A lone tryptophan is the only aromatic residue in this site on a flowering-plant glutaredoxin, a surface otherwise made largely of small, polar and charged residues.

Target sequence: MAMNKAKELVSTNPVVVFSKTSCPFCVKVKQLLNQLGAKYTTVELDTEKDGGEIQSALHEWTGQRTVPNVFIGGNHIGGCDKTTGMHQEGKLVPLLADAGAVASASASA

Starting nanobody: EVQLVESGGGLVQPGGSLRLSCAASGFTFGDYSMGWFRQAPGQEREFVALILFGDGRTDYSDSAKGRFTISRDNAKNTVYLQMNSLKPEDTGVYFCAAKQGYLLRFTVRMAKYWGQGTQVTVSS

The predicted pose of the binder on its target:
């Protein structure tokens, strides 16, 4: 149930951020995506009825138990450090564009 | 070395059918989503059909829906496109493509590997 739910979300949304509303690193990732003009879907595990089960399924599926847990184009990216690191290396914007999460060139490169 | 080799193209009359095949090698086929794209002269490649790895969910372009069926045989490392009720506007080169990731969408930029293409001509 929760595993199918996680896979459905990842397969139907170009960017999914599994998040908790109280998580500062989750906020940092969302701010980065906002700055890049990316469209993304947020799943707030601390407000979902089955949030704990979803988080466990993500751990089983990806090896990551922590939030933020970021998927782009159906690929597991990782947490805040991985996502911001990809941006610093110039890899994040192309990945977002390939997934269809950005409609045009953003203000930053 | 990765290869995607398309076959099954040809000349067919409107209303006819063709079955395209794409034989894959050089990668773990079951871990890749597969798709078909087509390109008419002077046009950009356009998405036709997608089949995801794992559960095998599919998606089609509006022009292909109801007429074309994508399928895969993981034991043979092969993806197929059954094309029925063909129209002149289906004419073009059909390319097999592979992508990583579990997204039920396949754009040209997402393709990691491309085949060489097979010509399909629908002419009265």
């Amino acid at each position: 149930m929760a595993m199918n739910k996680a896979k459905e979300l990842v397969s139907t949304n170009p960017v999914v951020v599994f998040s908790k509303t109280s998580c500062p690193f989750c906020v940092k990732v969302k701010q980065l995506l906002n700055q890049l003009g990316a469209k993304y879907t947020t799943v707030e595990l601390d407000t979902e009825k089955d949030g704990g089960e979803i988080q466990s399924a993500l751990h089983e599926w990806t090896g990551q138990r922590t939030v933020p847990n970021v998927f782009i184009g159906g690929n597991h990216i990782g947490g805040c450090d991985k996502t911001t690191g990809m941006h610093q290396e110039g890899k994040l914007v192309p990945l977002l564009a390939d997934a269809g999460a950005v409609a045009s060139a953003s203000a930053s490169a | 070395e990765v290869q995607l080799v398309e076959s099954g193209g040809g000349l067919v009359q409107p209303g006819g059918s063709l079955r395209l095949s794409c034989a894959a090698s050089g990668f773990t086929f079951g871990d890749y989503s597969m798709g078909w794209f087509r390109q008419a002269p002077g046009q950009e490649r356009e998405f036709v059909a997608l089949i995801l790895f794992g559960d095998g969910r599919t998606d089609y372009s509006d022009s292909a829906k109801g007429r074309f069926t994508i399928s895969r045989d993981n034991a043979k490392n092969t993806v197929y496109l059954q094309m029925n009720s063909l129209k002149p506007e289906d004419t073009g080169v059909y390319f097999c493509a592979a992508k990583q990731g579990y997204l039920l969408r396949f754009t040209v930029r997402m393709a990691k590997y491309w085949g060489q293409g097979t010509q399909v001509t629908v002419s009265s």

Every structure and binding outcome here was computed, and none was measured. Numbering is sequential along each chain and follows no antibody scheme.

In the starting model, the nanobody's CDR3 loop did most of the touching. Its Y102, L103 and L104 gathered around the target's helix end at S11 and the turn at G73 and G74, while its R105, R109 and M110 met a second target helix at D98 and A99. From CDR2, R57 paired with target E8. Each mutant was compared with the parent sequence, meaning the best design up to that point.

## Mutant 1: Q100T and G101T

Binder Q100 and G101, which only grazed the target around G73 and N75, both became threonine. The mutant was predicted to bind more tightly and became the parent sequence. T100 made a backbone hydrogen bond to target N75, T101 rested on target G73, and binder D55 gained a salt bridge to target K7. Binder Y102 moved its backbone bond from target G74 to G73, R57 traded target S11 for N4, and R105 lost its bond to target A99. The interface had apparently resettled, and this comparison could credit neither change alone.

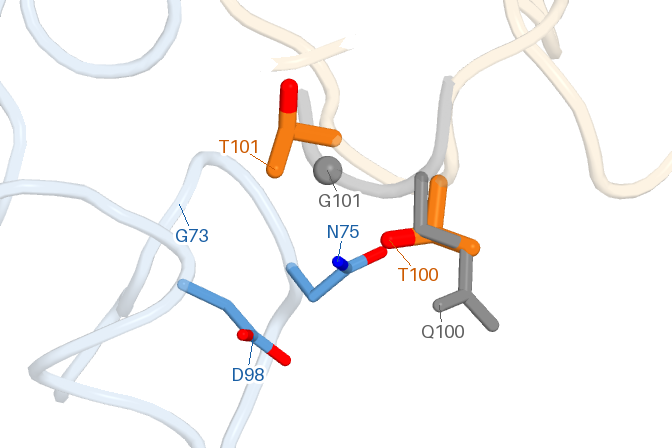
Q100T and G101T are shown near target G73, N75 and D98, with the old binder laid onto the new pose, old side chains gray, new ones orange and target residues blue. Throughout, dashed lines are the polar contacts of just the one model drawn; a bond that most other predictions lack is treated as absent in the text.

## Mutant 2: L103F

Binder L103, lying against target S11 and G73, was enlarged to phenylalanine. The predicted effect was strongly negative. No reliable binding pose emerged, so perhaps the loop, as it sat in this parent sequence, had no room for a rigid ring.

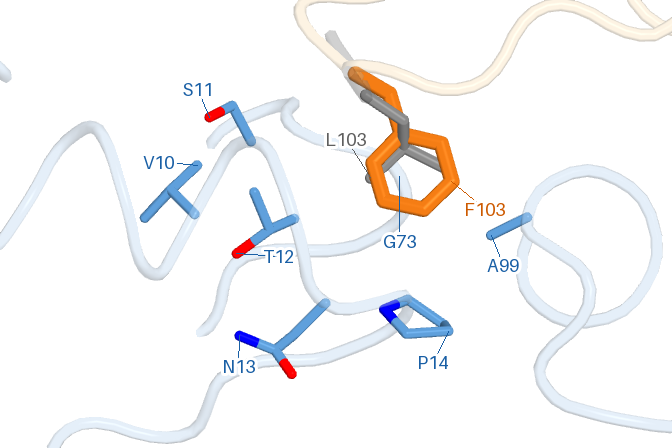
L103F is shown with target V10 through P14 and G73.

## Mutant 3: Y102L

Leucine replaced binder Y102, which touched target V10, S11, W61 and G74 and bonded backbone to backbone with G73. This mutant was predicted to bind much more weakly. It could not be placed with confidence, plausibly because leucine cannot cover the broad patch that a tyrosine spans.

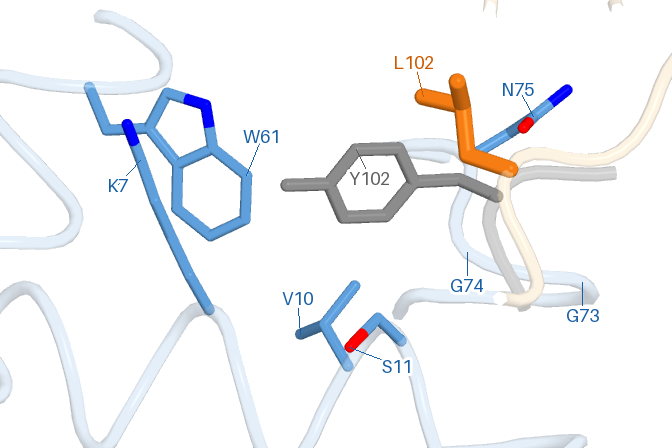
Y102L appears among target V10, S11, W61 and G74.

## Mutant 4: R57L and Y102F

R57L removed a binder arginine that hydrogen-bonded to target N4 and leaned on K7, while Y102F took the hydroxyl off the ring beside target W61. Together they were predicted to be very harmful, and the pose was uncertain. Either lost polar group could have mattered, so the value of the hydroxyl remained unknown.

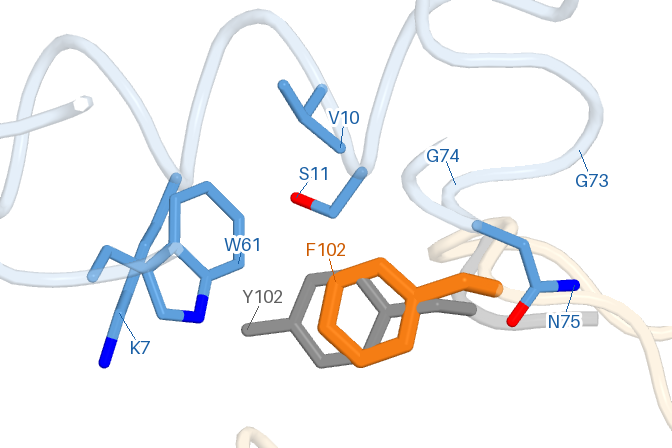
Y102F is laid onto the earlier pose beside target K7, S11 and W61.

## Mutant 5: T101G and L103G

Glycine replaced both binder T101, which touched target G73, and L103, which touched target S11 and G73. Much weaker binding was predicted, with no dependable pose. Two glycines would remove packing surface and loosen the loop, though their separate effects could not be read here.

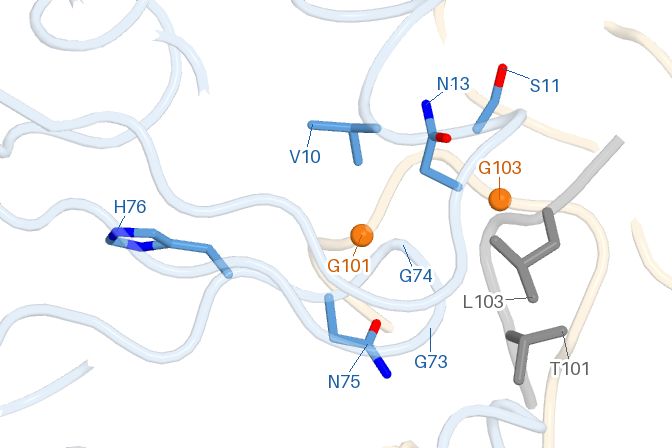
T101G and L103G are shown by target S11, G73 and N75.

## Mutant 6: R57K and L104M

Binder R57, against target N4 and K7, became lysine, and L104, which lay on target S11 and shared a backbone hydrogen bond with it, became methionine. The predicted effect was sharply negative, and no convincing complex formed. Charge and hydrophobicity were both preserved, which suggests that shape mattered at one position or both.

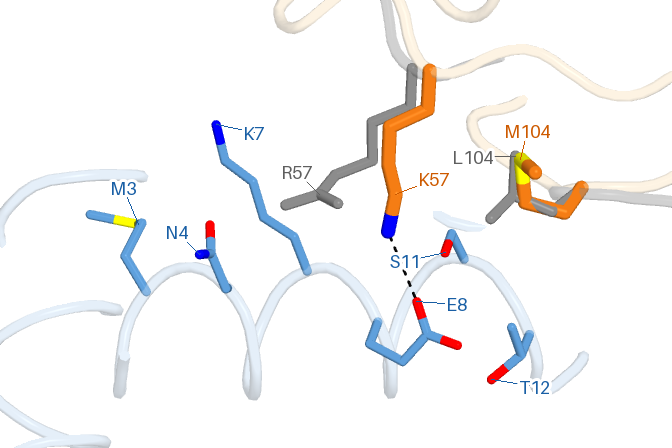
R57K and L104M appear with target N4, K7, E8 and S11.

## Mutant 7: D55E

In CDR2, D55 formed a salt bridge with target K7, and D55E lengthened it by one carbon. The change was predicted to be harmful. With no trustworthy pose to inspect, I can only suggest that the longer acid fitted less well against the lysine.

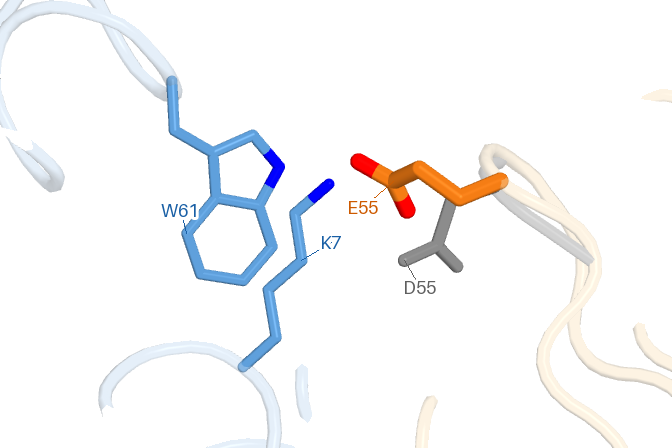
D55E is laid onto the earlier pose near target K7 and W61.

## Mutant 8: T100A and R109L

Binder T100, with its backbone bond to target N75, became alanine, and R109, which just brushed the target's S104, became leucine. The pair was predicted to bind far more weakly. The model found no secure placement, and the sparse side-chain contacts of the old residues did not explain so large a loss.

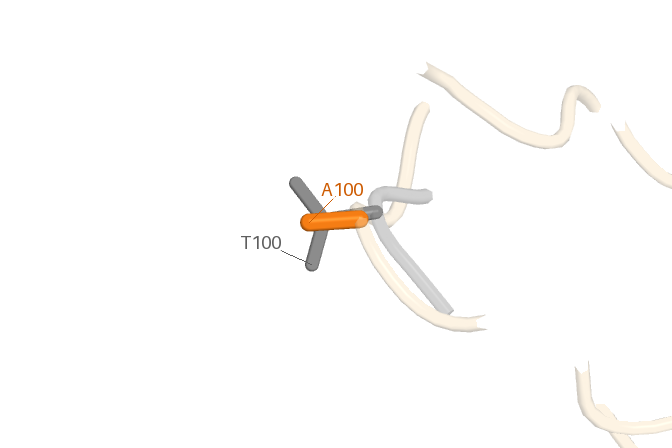
T100A is shown with no target residue close enough to draw.

## Mutant 9: T100G

T100G alone removed the side chain from the binder residue whose backbone bonded to target N75. The predicted effect was negative. That bond survived, but the salt bridge from binder D55 to target K7 was lost, so threonine may have been steadying the wider pose.

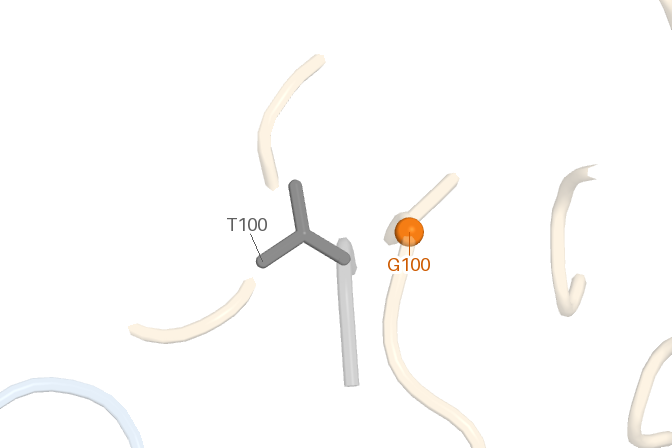
T100G is shown without target residues, none being near enough.

## Mutant 10: L103H

Histidine took the place of binder L103 against target S11 and G73. It was predicted to be very harmful and left the pose unresolved. A polar ring may have been a poor substitute for leucine in this loop arrangement.

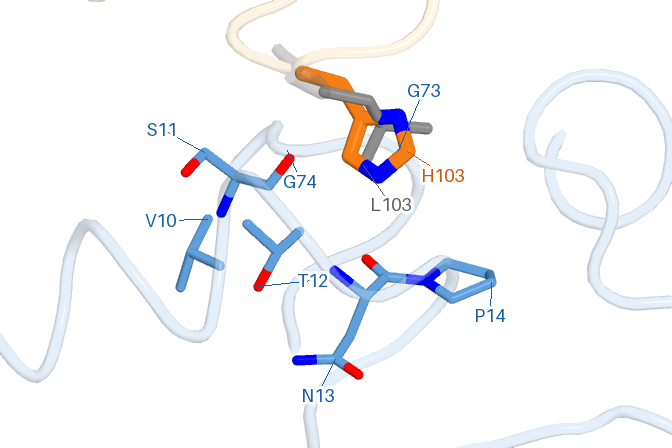
L103H appears beside target S11, N13, P14 and G73.

## Mutant 11: T101G

Binder T101, resting on target G73, went back to glycine. This mutant was predicted to bind more tightly and became the parent sequence. G101 made a backbone bond to target N75, and T100 now reached N75 through its side chain instead of its backbone. Binder Y102 returned its backbone bond to target G74, R105 regained target A99, and the D55 salt bridge was lost.

Glycine probably let the loop settle closer to the target's turn. Only Q100T now differed from the start, which identified it as the useful half of mutant 1. The result also pointed to L103G as the likely trouble in mutant 5.

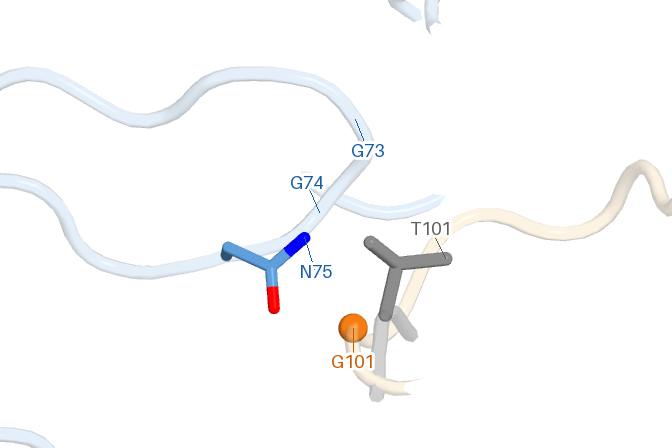
T101G is shown by target G73, G74 and N75, with the old binder laid onto the new pose.

## Mutant 12: L103R and L104I

Binder L103, on target S11 and G73, became arginine, and L104, backbone-bonded to target S11, became isoleucine. The predicted effect was strongly negative, with no credible pose. A charge at a packing position could have been responsible, as could branching next to a bonded backbone.

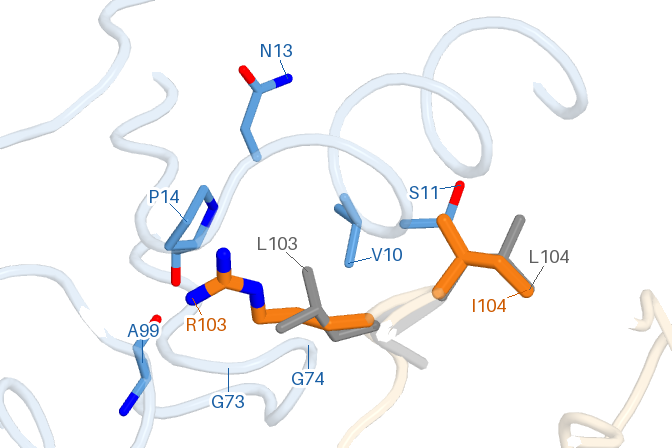
L103R and L104I are laid onto the earlier pose near target S11, P14 and G73.

## Mutant 13: L103F

Phenylalanine again replaced binder L103 at target S11 and G73, now with glycine at 101. The change was predicted to be helpful and was carried forward. The ring kept both contacts and spread across target T12, N13 and P14, although binder R105 lost its bond to target A99. Aromatic rings pack well on proline and flat peptide groups, which likely explains the gain. The same change had been predicted to be very harmful beside T101, so residue 101 apparently determined whether the ring could fit.

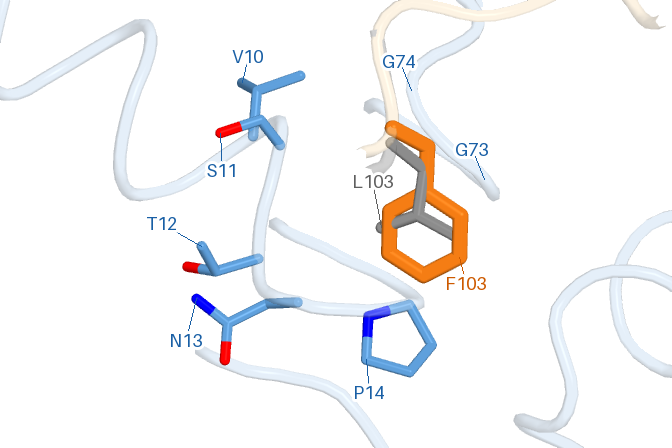
L103F is shown with target S11, T12, N13, P14 and G73.

## Mutant 14: G101N

Binder G101, backbone-bonded to target N75, was given an asparagine side chain. Far weaker binding was predicted, and the nanobody had no well-defined placement. As with threonine here, a side chain probably crowded the target's turn or disfavored the backbone shape that glycine allowed.

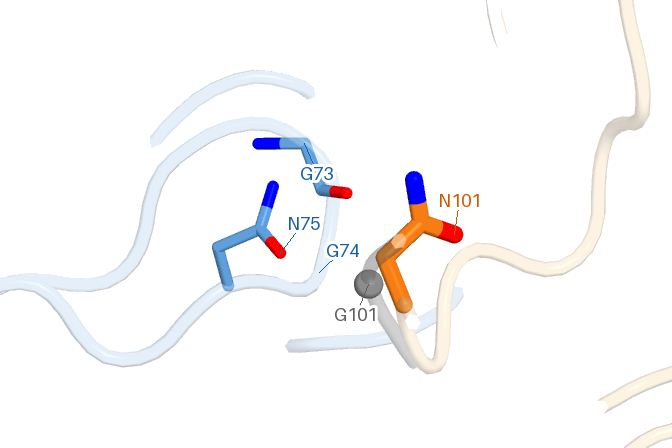
G101N appears beside target G73, G74 and N75.

## Mutant 15: T100E

Glutamate replaced binder T100, which hydrogen-bonded to target N75. The mutant was predicted to bind more weakly. E100 lost the bond and only skimmed target G73 and N75, much like the original glutamine, suggesting that both were too long for so close a partner.

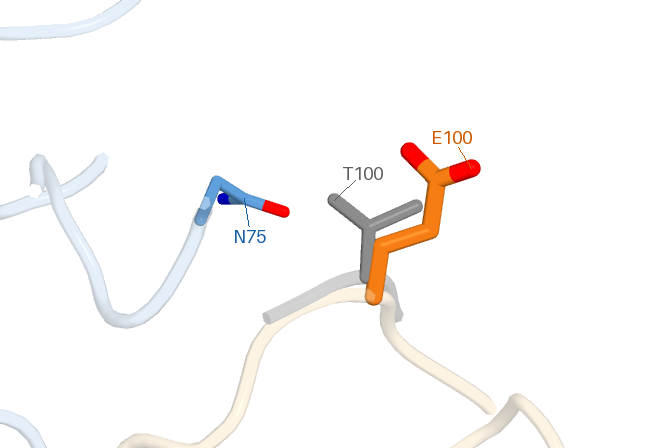
T100E is shown with target N75.

## Mutant 16: T100G

Binder T100 was again cut back to glycine, this time while its side chain bonded to target N75. The change was predicted to be very harmful. G100 hardly reached N75, and binder R109 no longer lay against target A97. The penalty exceeded that in mutant 9, perhaps because there was now a side-chain bond to lose and two consecutive glycines left the loop slack.

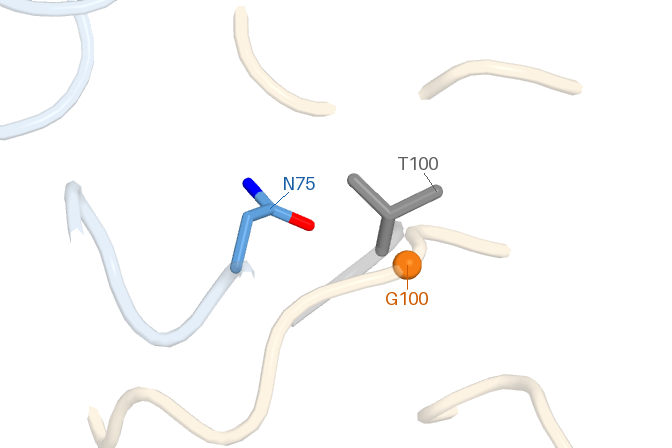
T100G appears near target N75.

## Mutant 17: R105A

Binder R105, by now in only glancing contact with target A99, was trimmed to alanine. This was predicted to be harmless, with binding about unchanged, and the parent sequence was kept. A105 made no lasting target contact, so the arginine seemed to contribute little in this pose.

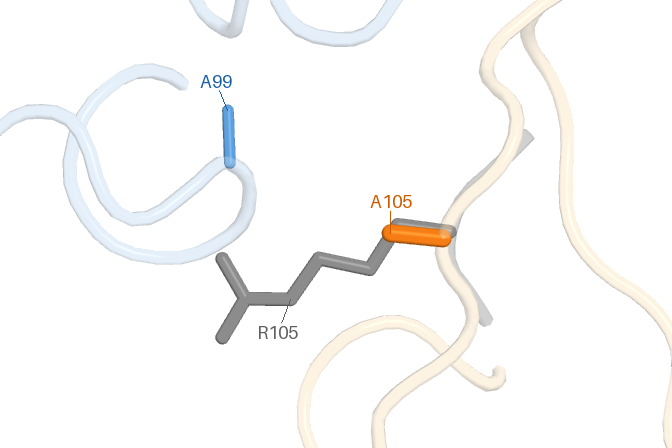
R105A is shown near target A99.

## Mutant 18: R109I

Isoleucine replaced binder R109, which lay along target A97 and D98, hydrogen-bonding to the backbone of the first and forming a salt bridge with the second. The predicted effect was negative. I109 still touched D98 but made neither polar interaction, and hydrocarbon is probably a poor partner for this acidic helix end.

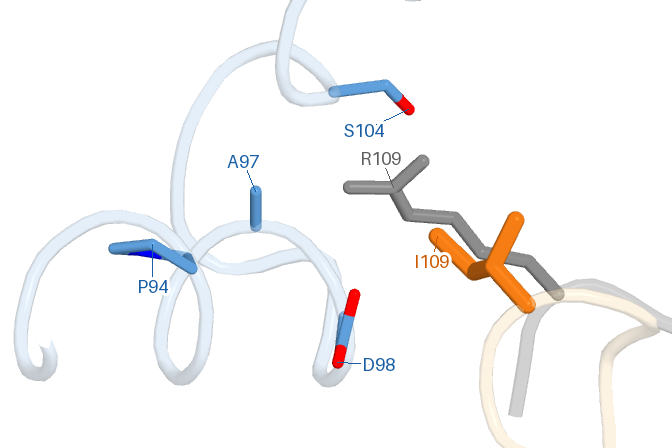
R109I appears with target P94, A97 and D98.

## Mutant 19: T100H

Binder T100, the hydrogen-bond partner of target N75, became histidine. This mutant was predicted to bind more weakly. H100 also bonded to N75, so the contacts did not explain the loss; threonine's compact, branched shape may simply have suited the loop better.

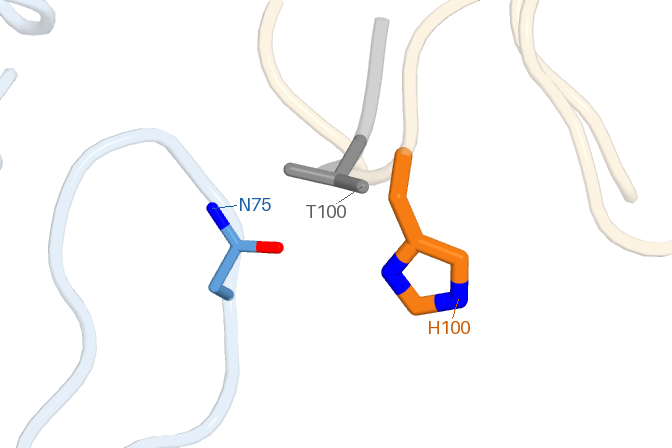
T100H is shown beside target N75.

## The resulting design

The best design was mutant 13, which carried Q100T and L103F and was predicted to bind far more tightly than the start. Its modelled interface was moderately confident.

Final sequence: EVQLVESGGGLVQPGGSLRLSCAASGFTFGDYSMGWFRQAPGQEREFVALILFGDGRTDYSDSAKGRFTISRDNAKNTVYLQMNSLKPEDTGVYFCAAKTGYFLRFTVRMAKYWGQGTQVTVSS

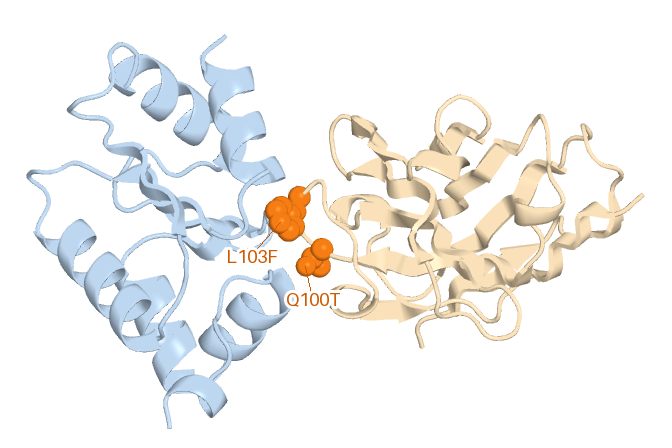
The whole final complex is shown with the target pale blue, the binder pale orange and the side chains changed by Q100T and L103F as orange spheres.

The predictions favor a CDR3 that lies close along the target from S11 to P14 and from G73 to N75. On the binder, that means threonine at 100 to bond with target N75, glycine at 101, and tyrosine at 102 against target K7, S11 and W61. Phenylalanine at 103 covers the loop around target P14, but was favored only alongside G101. Leucine at 104 and arginine at 57, both meeting target S11, are reasonable to keep, although they were only changed in pairs. On the second helix, arginine at 109 suits target D98, the untested M110 adds packing, and binder position 105 tolerates alanine.

The predictions argue against a longer side chain or none at 100, threonine or asparagine at 101, leucine in place of the ring at 102, and a hydrophobic replacement at 109. No mutant with glycine or a polar residue at 103 fared well. They also favor retesting a rejected side chain once a neighbor in the loop has changed.